# Fitting a nanobody to the helices of a Rop family protein

The surface this nanobody covers is mostly helical, with a hydrophobic patch of methionine, valine, phenylalanine and leucine set among charged side chains. It belongs to a Rop family plasmid primer RNA-binding protein from Enterobacteriaceae. Every structure and outcome here comes from computation, with no affinity measured.

Target sequence: MKKDELKHFRKGIKDVQRMLTVAAKRLNDGRCEAAAEFMMGEAALLQKLATELRSVIEDGEQKPQ

Starting nanobody: EVQLLESGGGEVQPGGSLRLSCAASGFTISDNIMHWYRQAPGKQREWVSTILRTGTTAYASSVKGRFTISRDNAKNTLYLQMSSLRAEDTAVYYCAKLVDGDDDDGAFEYWGQGTLVTVKP

Computed backbone of the complex, before any changes:
Amino acid sequence: MKKDELKHFRKGIKDVQRMLTVAAKRLNDGRCEAAAEFMMGEAALLQKLATELRSVIEDGEQKPQ
Amino acid sequence: EVQLLESGGGEVQPGGSLRLSCAASGFTISDNIMHWYRQAPGKQREWVSTILRTGTTAYASSVKGRFTISRDNAKNTLYLQMSSLRAEDTAVYYCAKLVDGDDDDGAFEYWGQGTLVTVKP
């Protein structure tokens, strides 16, 4: 993978980590349904990032076809 | 100074569409995690959508498939395109900037006054 691609995915992972911190705070405050909805959004974000990462890896492996 | 100015709210019939805008100043939208929240009368503020710095998006289950978050980095503006609107979407809508490590309960350090969306029969 190229340096720019690696930096892109690291940035996305860090953003999901920041959102997990927010979800934990909502649980600590007793706002459990709000935390659950936020966590569902975080899971979707991480899944999209992982899918995009696999696509970038597969493109690099299939070169030079 | 950081500012977020929401606009585009109004009255609309069920099934209708609106596009909300959030003009940002004092920071760059694409360098930040940005959210839309909403608050209906007598209810707690509810998360609606997020866009990451990468451009990756997510939505609350109640709006998925109907709402689209986007941004225009040249105009430093966040958008929420709403379609197939329902009565339960009536709320004041807020855009918000996630502060590094500190945000909770929709109490983001930088958010605007909100824009009212009313869906009426």

Numbering runs sequentially along each chain, without an antibody scheme. Each round edits the running best, initially this nanobody, within its binding loops CDR1, CDR2 and CDR3. Edited residues are always the binder's.

## Around target L45

Binder L52 in CDR2 rests against target D15 and L45, while D105 in CDR3 has no steady partner. If L52K+D105Y is made, does binding suffer?

Yes, it is predicted to suffer badly. No reliable pose emerges, so contacts offer no explanation. Putting a charge beside the target's leucine may be costly, but the tyrosine could share the blame.

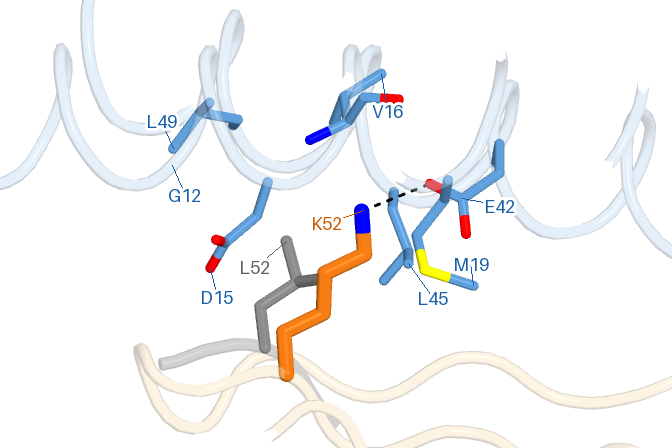
L52K near target D15 and L45, with the old side chain gray, the new one orange and target residues blue. Only one of the repeated predictions is pictured each time, with dashes for its possible hydrogen bonds; the description keeps to bonds found in a majority of the models.

Binder A58 in CDR2 sits against target G41 and L45, and G106 in CDR3 makes no lasting contact. With A58M+G106V, is binding tightened or loosened?

Greatly loosened, by the prediction, and again the pose is uncertain. Glycine lets a partner approach a helix closely, so there may be room for alanine but not methionine.

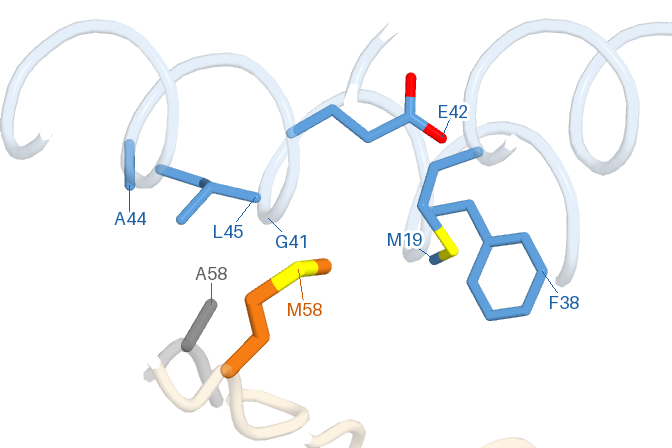
A58M beside target F38, G41 and L45.

Binder T56 in CDR2 touches target L45 and K48. In CDR3, L98 grazes target R18, M19 and V22, and V99 has no regular partner. Is T56L+L98M+V99G likely to harm binding?

No, it is predicted to help, and it becomes the running best. L56 lies against target K48 and L49, M98 meets target R18 and M19, and the G99 backbone hydrogen-bonds to that R18, which loses its salt bridge to binder D100. Better hydrophobic packing plausibly contributes, though no edit can be singled out.

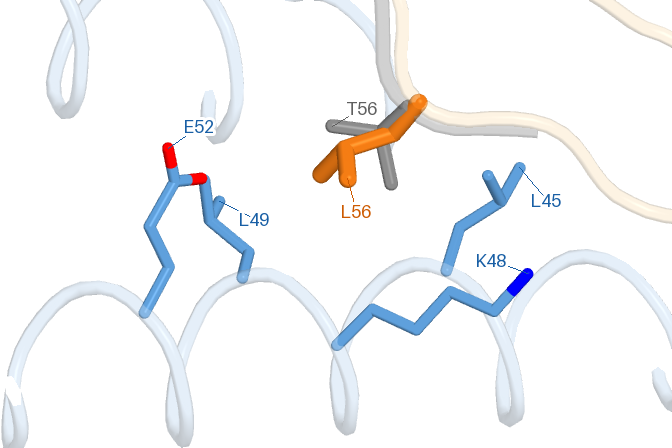
T56L among target L45, K48 and L49.

## CDR3 near target V22 and K25

Binder D104 skims target K25, A107 skims target V22 and K25, and G106 has no steady contact. If D104G+G106Y+A107V is made, does binding suffer?

No, predicted binding holds about steady. Y106 leans on target K25 and V107 on target V22, but this packing apparently brings little net gain, and the edits are not kept.

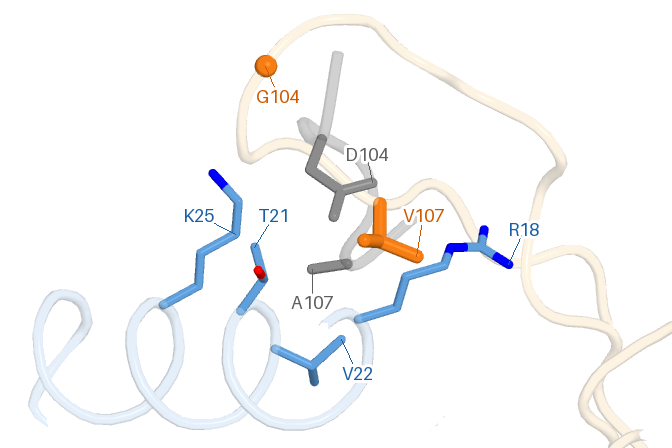
A107V and D104G near target V22 and K25.

Binder A107 still lies just within reach of target V22 and K25, and E109 brushes target R26. Does A107V+E109D tighten binding or loosen it?

Seemingly neither, as computed, so the running best stays. Neither new residue holds a target contact, which suggests that the faint old ones matter little.

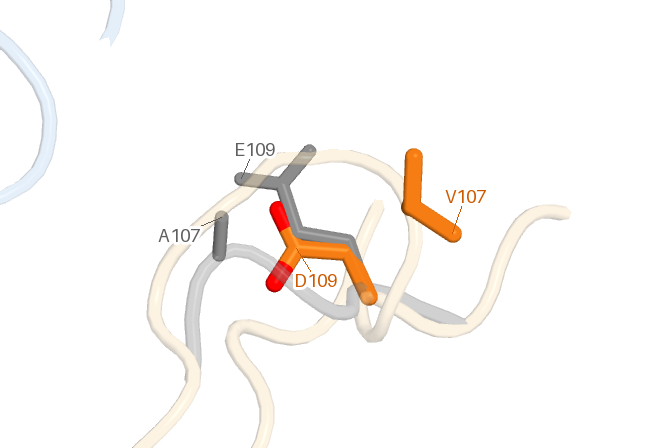
A107V and E109D, with the old binder laid onto the new pose and no target residue close enough to draw.

## Along the helix bearing target D15

Binder R53 in CDR2 packs against target K11 and D15, engaging the aspartate through both a salt bridge and a backbone hydrogen bond. A107 grazes target V22 and K25. Is R53Y+A107E likely to be harmful?

Yes, it is predicted to be very harmful. Y53 keeps the backbone bond and the contact with target K11, but loses the bridge. E107 touches target V22 and pairs with target R31. The charge pair at target D15 probably matters more than this new one.

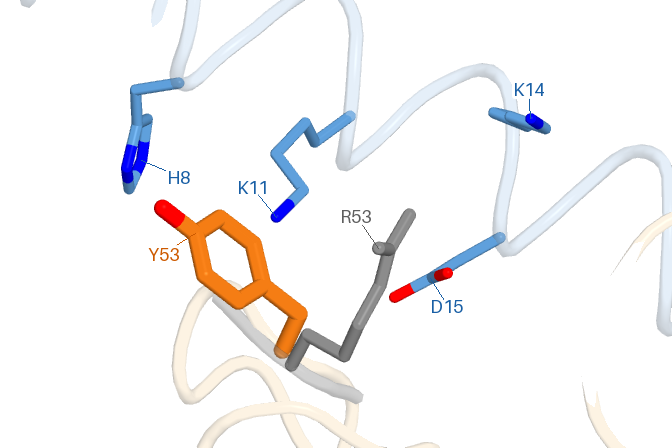
R53Y next to target K11 and D15.

The backbones of binder T57 and G99 hydrogen-bond to target K48 and R18 respectively, and binder G101 brushes that arginine. Would binding suffer with T57L+G99V+G101Y?

Yes, severely, in the prediction. L57 keeps its bond, Y101 reaches target T21 and binder M98 gains target V22, but V99 loses its bond. Glycine may permit a backbone shape that valine resists, although the other edits could also contribute.

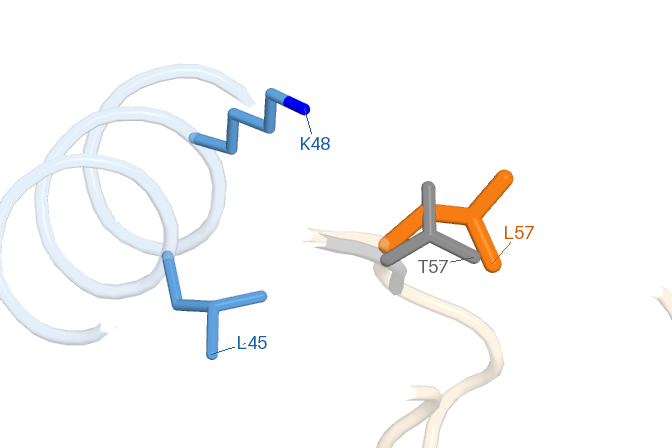
T57L by target L45 and K48.

Binder T54 in CDR2 touches target H8 and K11, while F108 in CDR3 has no steady partner. With T54I+F108I, is binding tightened or loosened?

Tightened, by the look of the prediction, and both edits join the running best. I54 adds target G12 to the old contacts, while binder M98 gains packing with target V22 and binder A107 with target K25. Isoleucine may cover the helix surface that glycine leaves open. I108 holds no contact but might reshape CDR3.

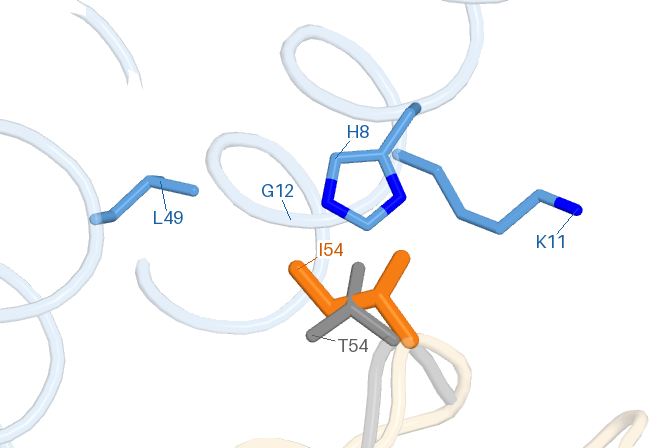
T54I facing target H8, K11 and G12.

Binder I33 in CDR1 rests on target D15 and R18. In CDR3, D102 forms a salt bridge with target K14 and D105 another with target K25. Is I33F+D102E+D105Y likely to hurt binding?

Yes, a large loss is predicted. F33 adds target M19 and Y105 finds target T21, but both bridges vanish. Binder A58 also leaves target G41, and binder S61 loses a hydrogen bond to target E37. Lost charge pairing and crowding by the phenylalanine are both possible causes.

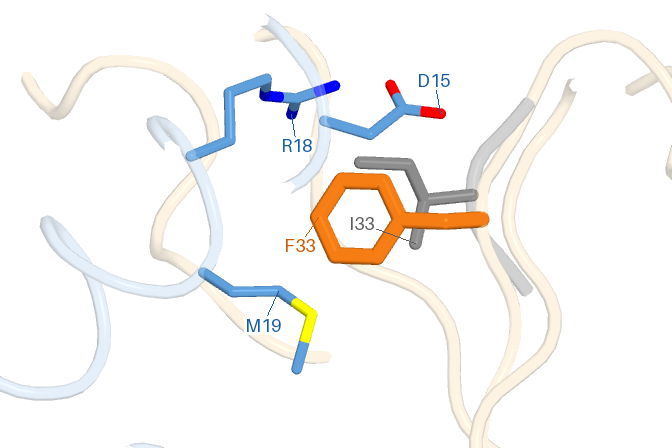
I33F against target D15, R18 and M19.

## CDR3 between target R18 and R31

Binder D103 has no lasting contact, G106 skims target V22, and A107 lies against target K25. If D103S+G106Y+A107G is made, does binding suffer?

No, predicted binding actually improves, and all three edits are carried forward. Backbone hydrogen bonds link Y106 to target R26 and binder D105 to target R31, and binder D100 regains its bridge to target R18. S103 stays free and G107 just brushes target V22. The loop seems to resettle favorably, even though binder M98 loses packing and binder D102 loses its bridge.

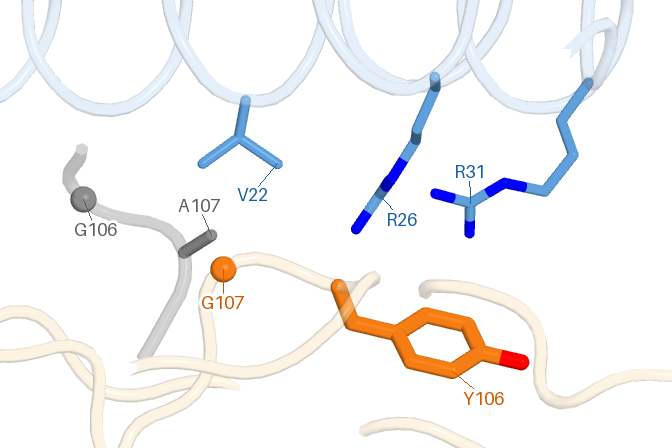
G106Y and A107G near target V22, R26 and R31, with the old binder laid onto the new pose.

Binder M98 now rests on target M19, D100 pairs with target R18, and Y106 has its backbone bond with target R26. Does M98L+D100V+Y106D tighten binding or loosen it?

It loosens binding, as modelled. L98 moves to target R18 and V22, V100 packs against that arginine, and D106 takes over the bridge to it. Binder E109 gains a bridge to target R26, but hydrogen bonds to target K11, R31 and E37 disappear. The new pairings apparently fail to replace the old arrangement.

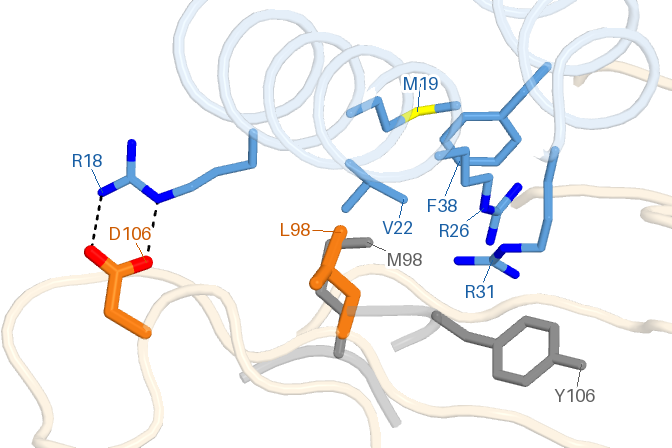
M98L and Y106D around target R18, M19 and R26.

## The CDR2 and CDR3 sides together

Binder I54 covers target H8, K11 and G12, and D105 has a backbone bond with target R31. Is I54L+D105A likely to be harmful?

Yes, the prediction is weaker binding. Those contacts all persist, and binder M98 even adds packing, so they do not explain the result. Leucine's different branching, or the loss of an acid near a basic surface, might matter.

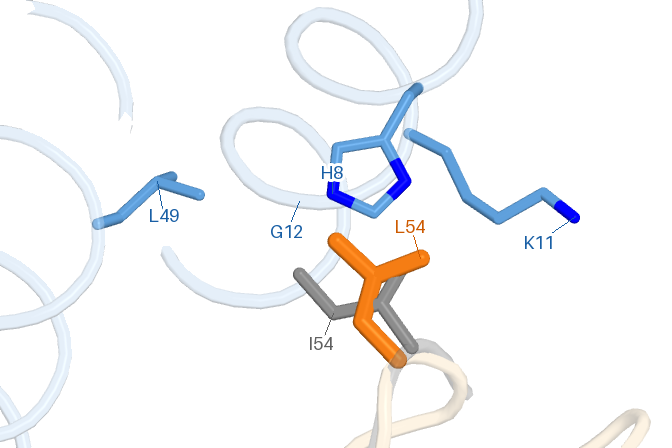
I54L beside target H8, K11 and G12.

Binder L56 lies on target K48 and L49, and M98 on target M19. If L56T+M98L restores the starting residues, does binding suffer?

Yes, it is expected to suffer greatly. T56 trades target L49 for L45, L98 trades target M19 for V22, and CDR3 loses polar links to target R18, R26 and R31. This supports the leucine and methionine as a pair, perhaps for their reach, without separating their effects.

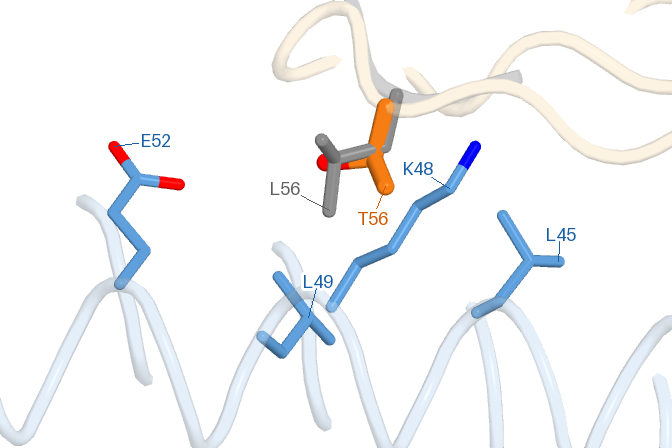
L56T among target L45, K48 and L49.

Binder R53 bonds to target D15 and the backbone of target K11, I54 covers target H8, K11 and G12, and D100 pairs with target R18. With R53F+I54M+D100G, is binding tightened or loosened?

Much loosened, according to the prediction. F53 takes over the patch that I54 covered, M54 lies on target H8, F9 and L49, and G100 hardly reaches target R18. Losing both salt bridges is a likely cause, consistent with the R53Y round.

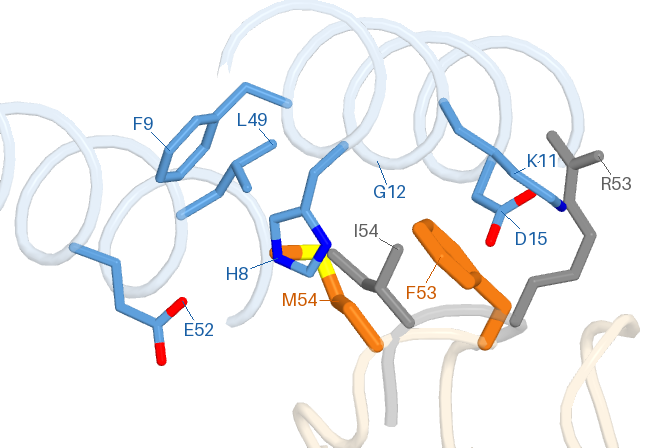
R53F and I54M near target H8, F9, K11 and D15.

Binder L52 sits against target D15 and L45, close to where I54 meets target H8, K11 and G12. Is L52D+I54Q likely to damage binding?

Yes, computed binding weakens. Q54 keeps the packing and adds hydrogen bonds to target H8, but D52 leaves target L45 and puts a negative charge beside target D15. Repulsion and lost hydrophobic contact probably outweigh the new bonds.

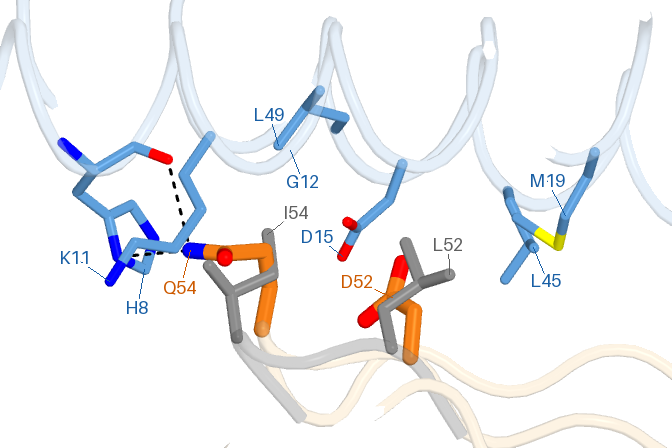
I54Q and L52D with target H8, D15 and L45.

Binder I54 still covers target H8, K11 and G12, while T57 and Y106 have backbone bonds with target K48 and R26 respectively. Would binding suffer under I54L+T57A+Y106F?

Yes, predicted binding falls sharply. L54 and A57 preserve their contacts, but F106 loses its bond and only grazes target V22, R26 and R31. The tyrosine hydroxyl might help position the loop, though I54L, seen in an earlier loss, is also suspect.

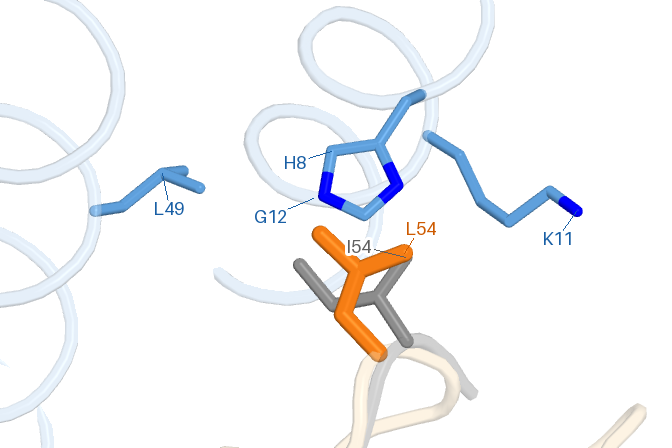
I54L near target H8, G12 and L49.

Binder M98 touches target M19, D105 has its backbone bond with target R31, and G107 skims target V22. Does M98W+D105G+G107I tighten binding or loosen it?

It loosens binding, by the look of the model. W98 spreads over target R18, M19, V22 and F38, and I107 meets target R18 and V22. Yet binder H35 loses target F38, and the backbone bonds to target R26 and R31 go. The added bulk may displace useful neighbors.

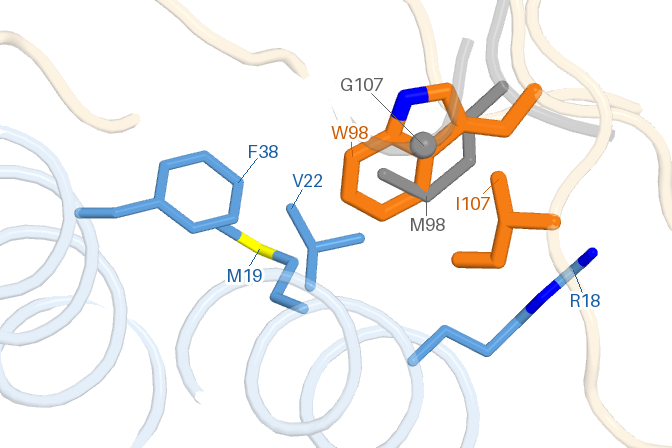
M98W and G107I by target R18, M19, V22 and F38.

Binder L52 contacts target D15 and L45, I54 contacts target H8, K11 and G12, and G107 brushes target V22. Is L52R+I54Y+G107I likely to be harmful?

Yes, very harmful in the prediction, with no dependable pose to interpret. All three residues grow, so crowding is plausible. Lysine, aspartate and arginine at binder position 52 have now each accompanied a loss, suggesting that charge fits poorly there.

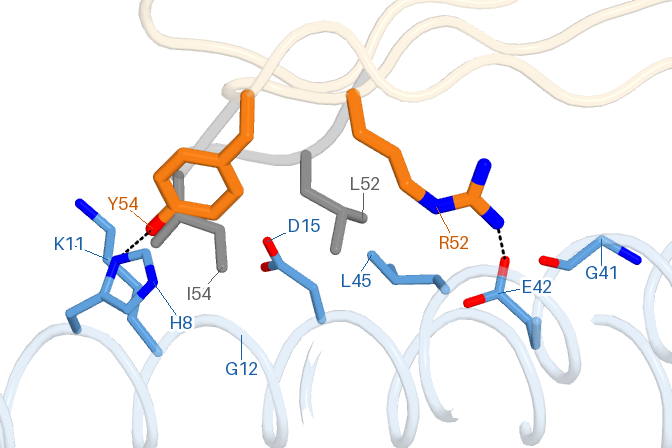
L52R and I54Y around target H8, G12, D15 and L45.

Binder I33 rests on target D15 and R18, I54 covers target H8, K11 and G12, and D100 bridges to target R18. If I33R+I54W+D100E is made, does binding suffer?

Yes, a steep drop is predicted. The pose shifts, with R33 pairing with target E42, W54 meeting target H8 and E52, and E100 pairing with target K11. Binder H35 and T50 lose their packing with target F38 and M19, and binder Y37 its hydrogen bond to target R26. The larger residues seem to find partners at the expense of the central fit.

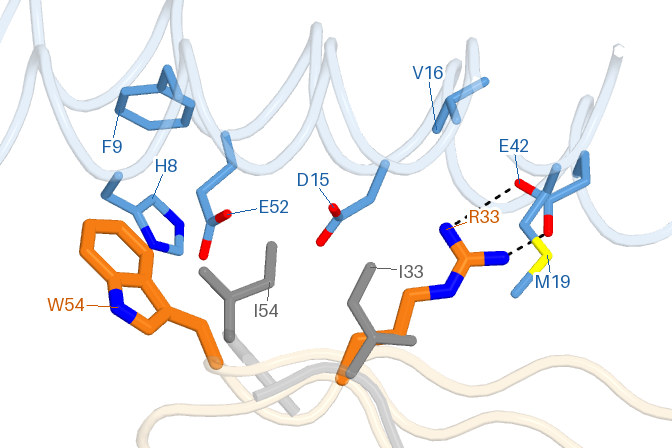
I54W and I33R near target H8, D15, E42 and E52, with the old binder laid onto the new pose.

## The whole interface

The overall best design carries T54I+T56L+L98M+V99G+D103S+G106Y+A107G+F108I. It has a confidently modelled interface and is predicted to bind far better than the start.

Final sequence: EVQLLESGGGEVQPGGSLRLSCAASGFTISDNIMHWYRQAPGKQREWVSTILRIGLTAYASSVKGRFTISRDNAKNTLYLQMSSLRAEDTAVYYCAKMGDGDSDDYGIEYWGQGTLVTVKP

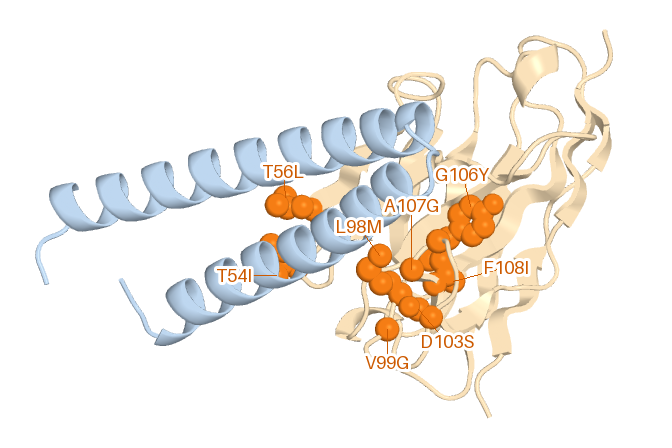
The final complex, with the target pale blue, the binder pale orange and side chains that differ from the start as orange spheres.

Because the edits come in groups, preferences at single positions remain inferences. In CDR2, the predictions favor medium-sized hydrophobic residues: L52 against target L45, I54 over target G12 and L56 beside target L49. They also favor a positive R53 for target D15 and a small A58 opposite target G41. Binder I33, H35, Y37, W47, T50 and S61 remain as they began, covering target R18, M19, R26, E37 and F38.

In CDR3, the predictions favor a flexible hydrophobic M98 on target M19, an acidic D100 facing target R18, and glycines at 99 and 107, with D105 and Y106 placed for backbone bonds to target R31 and R26. They weigh against charge at binder position 52, aromatic residues at 53 and extra bulk at 33, 54, 58 or 98, especially when new contacts come at the cost of established ones.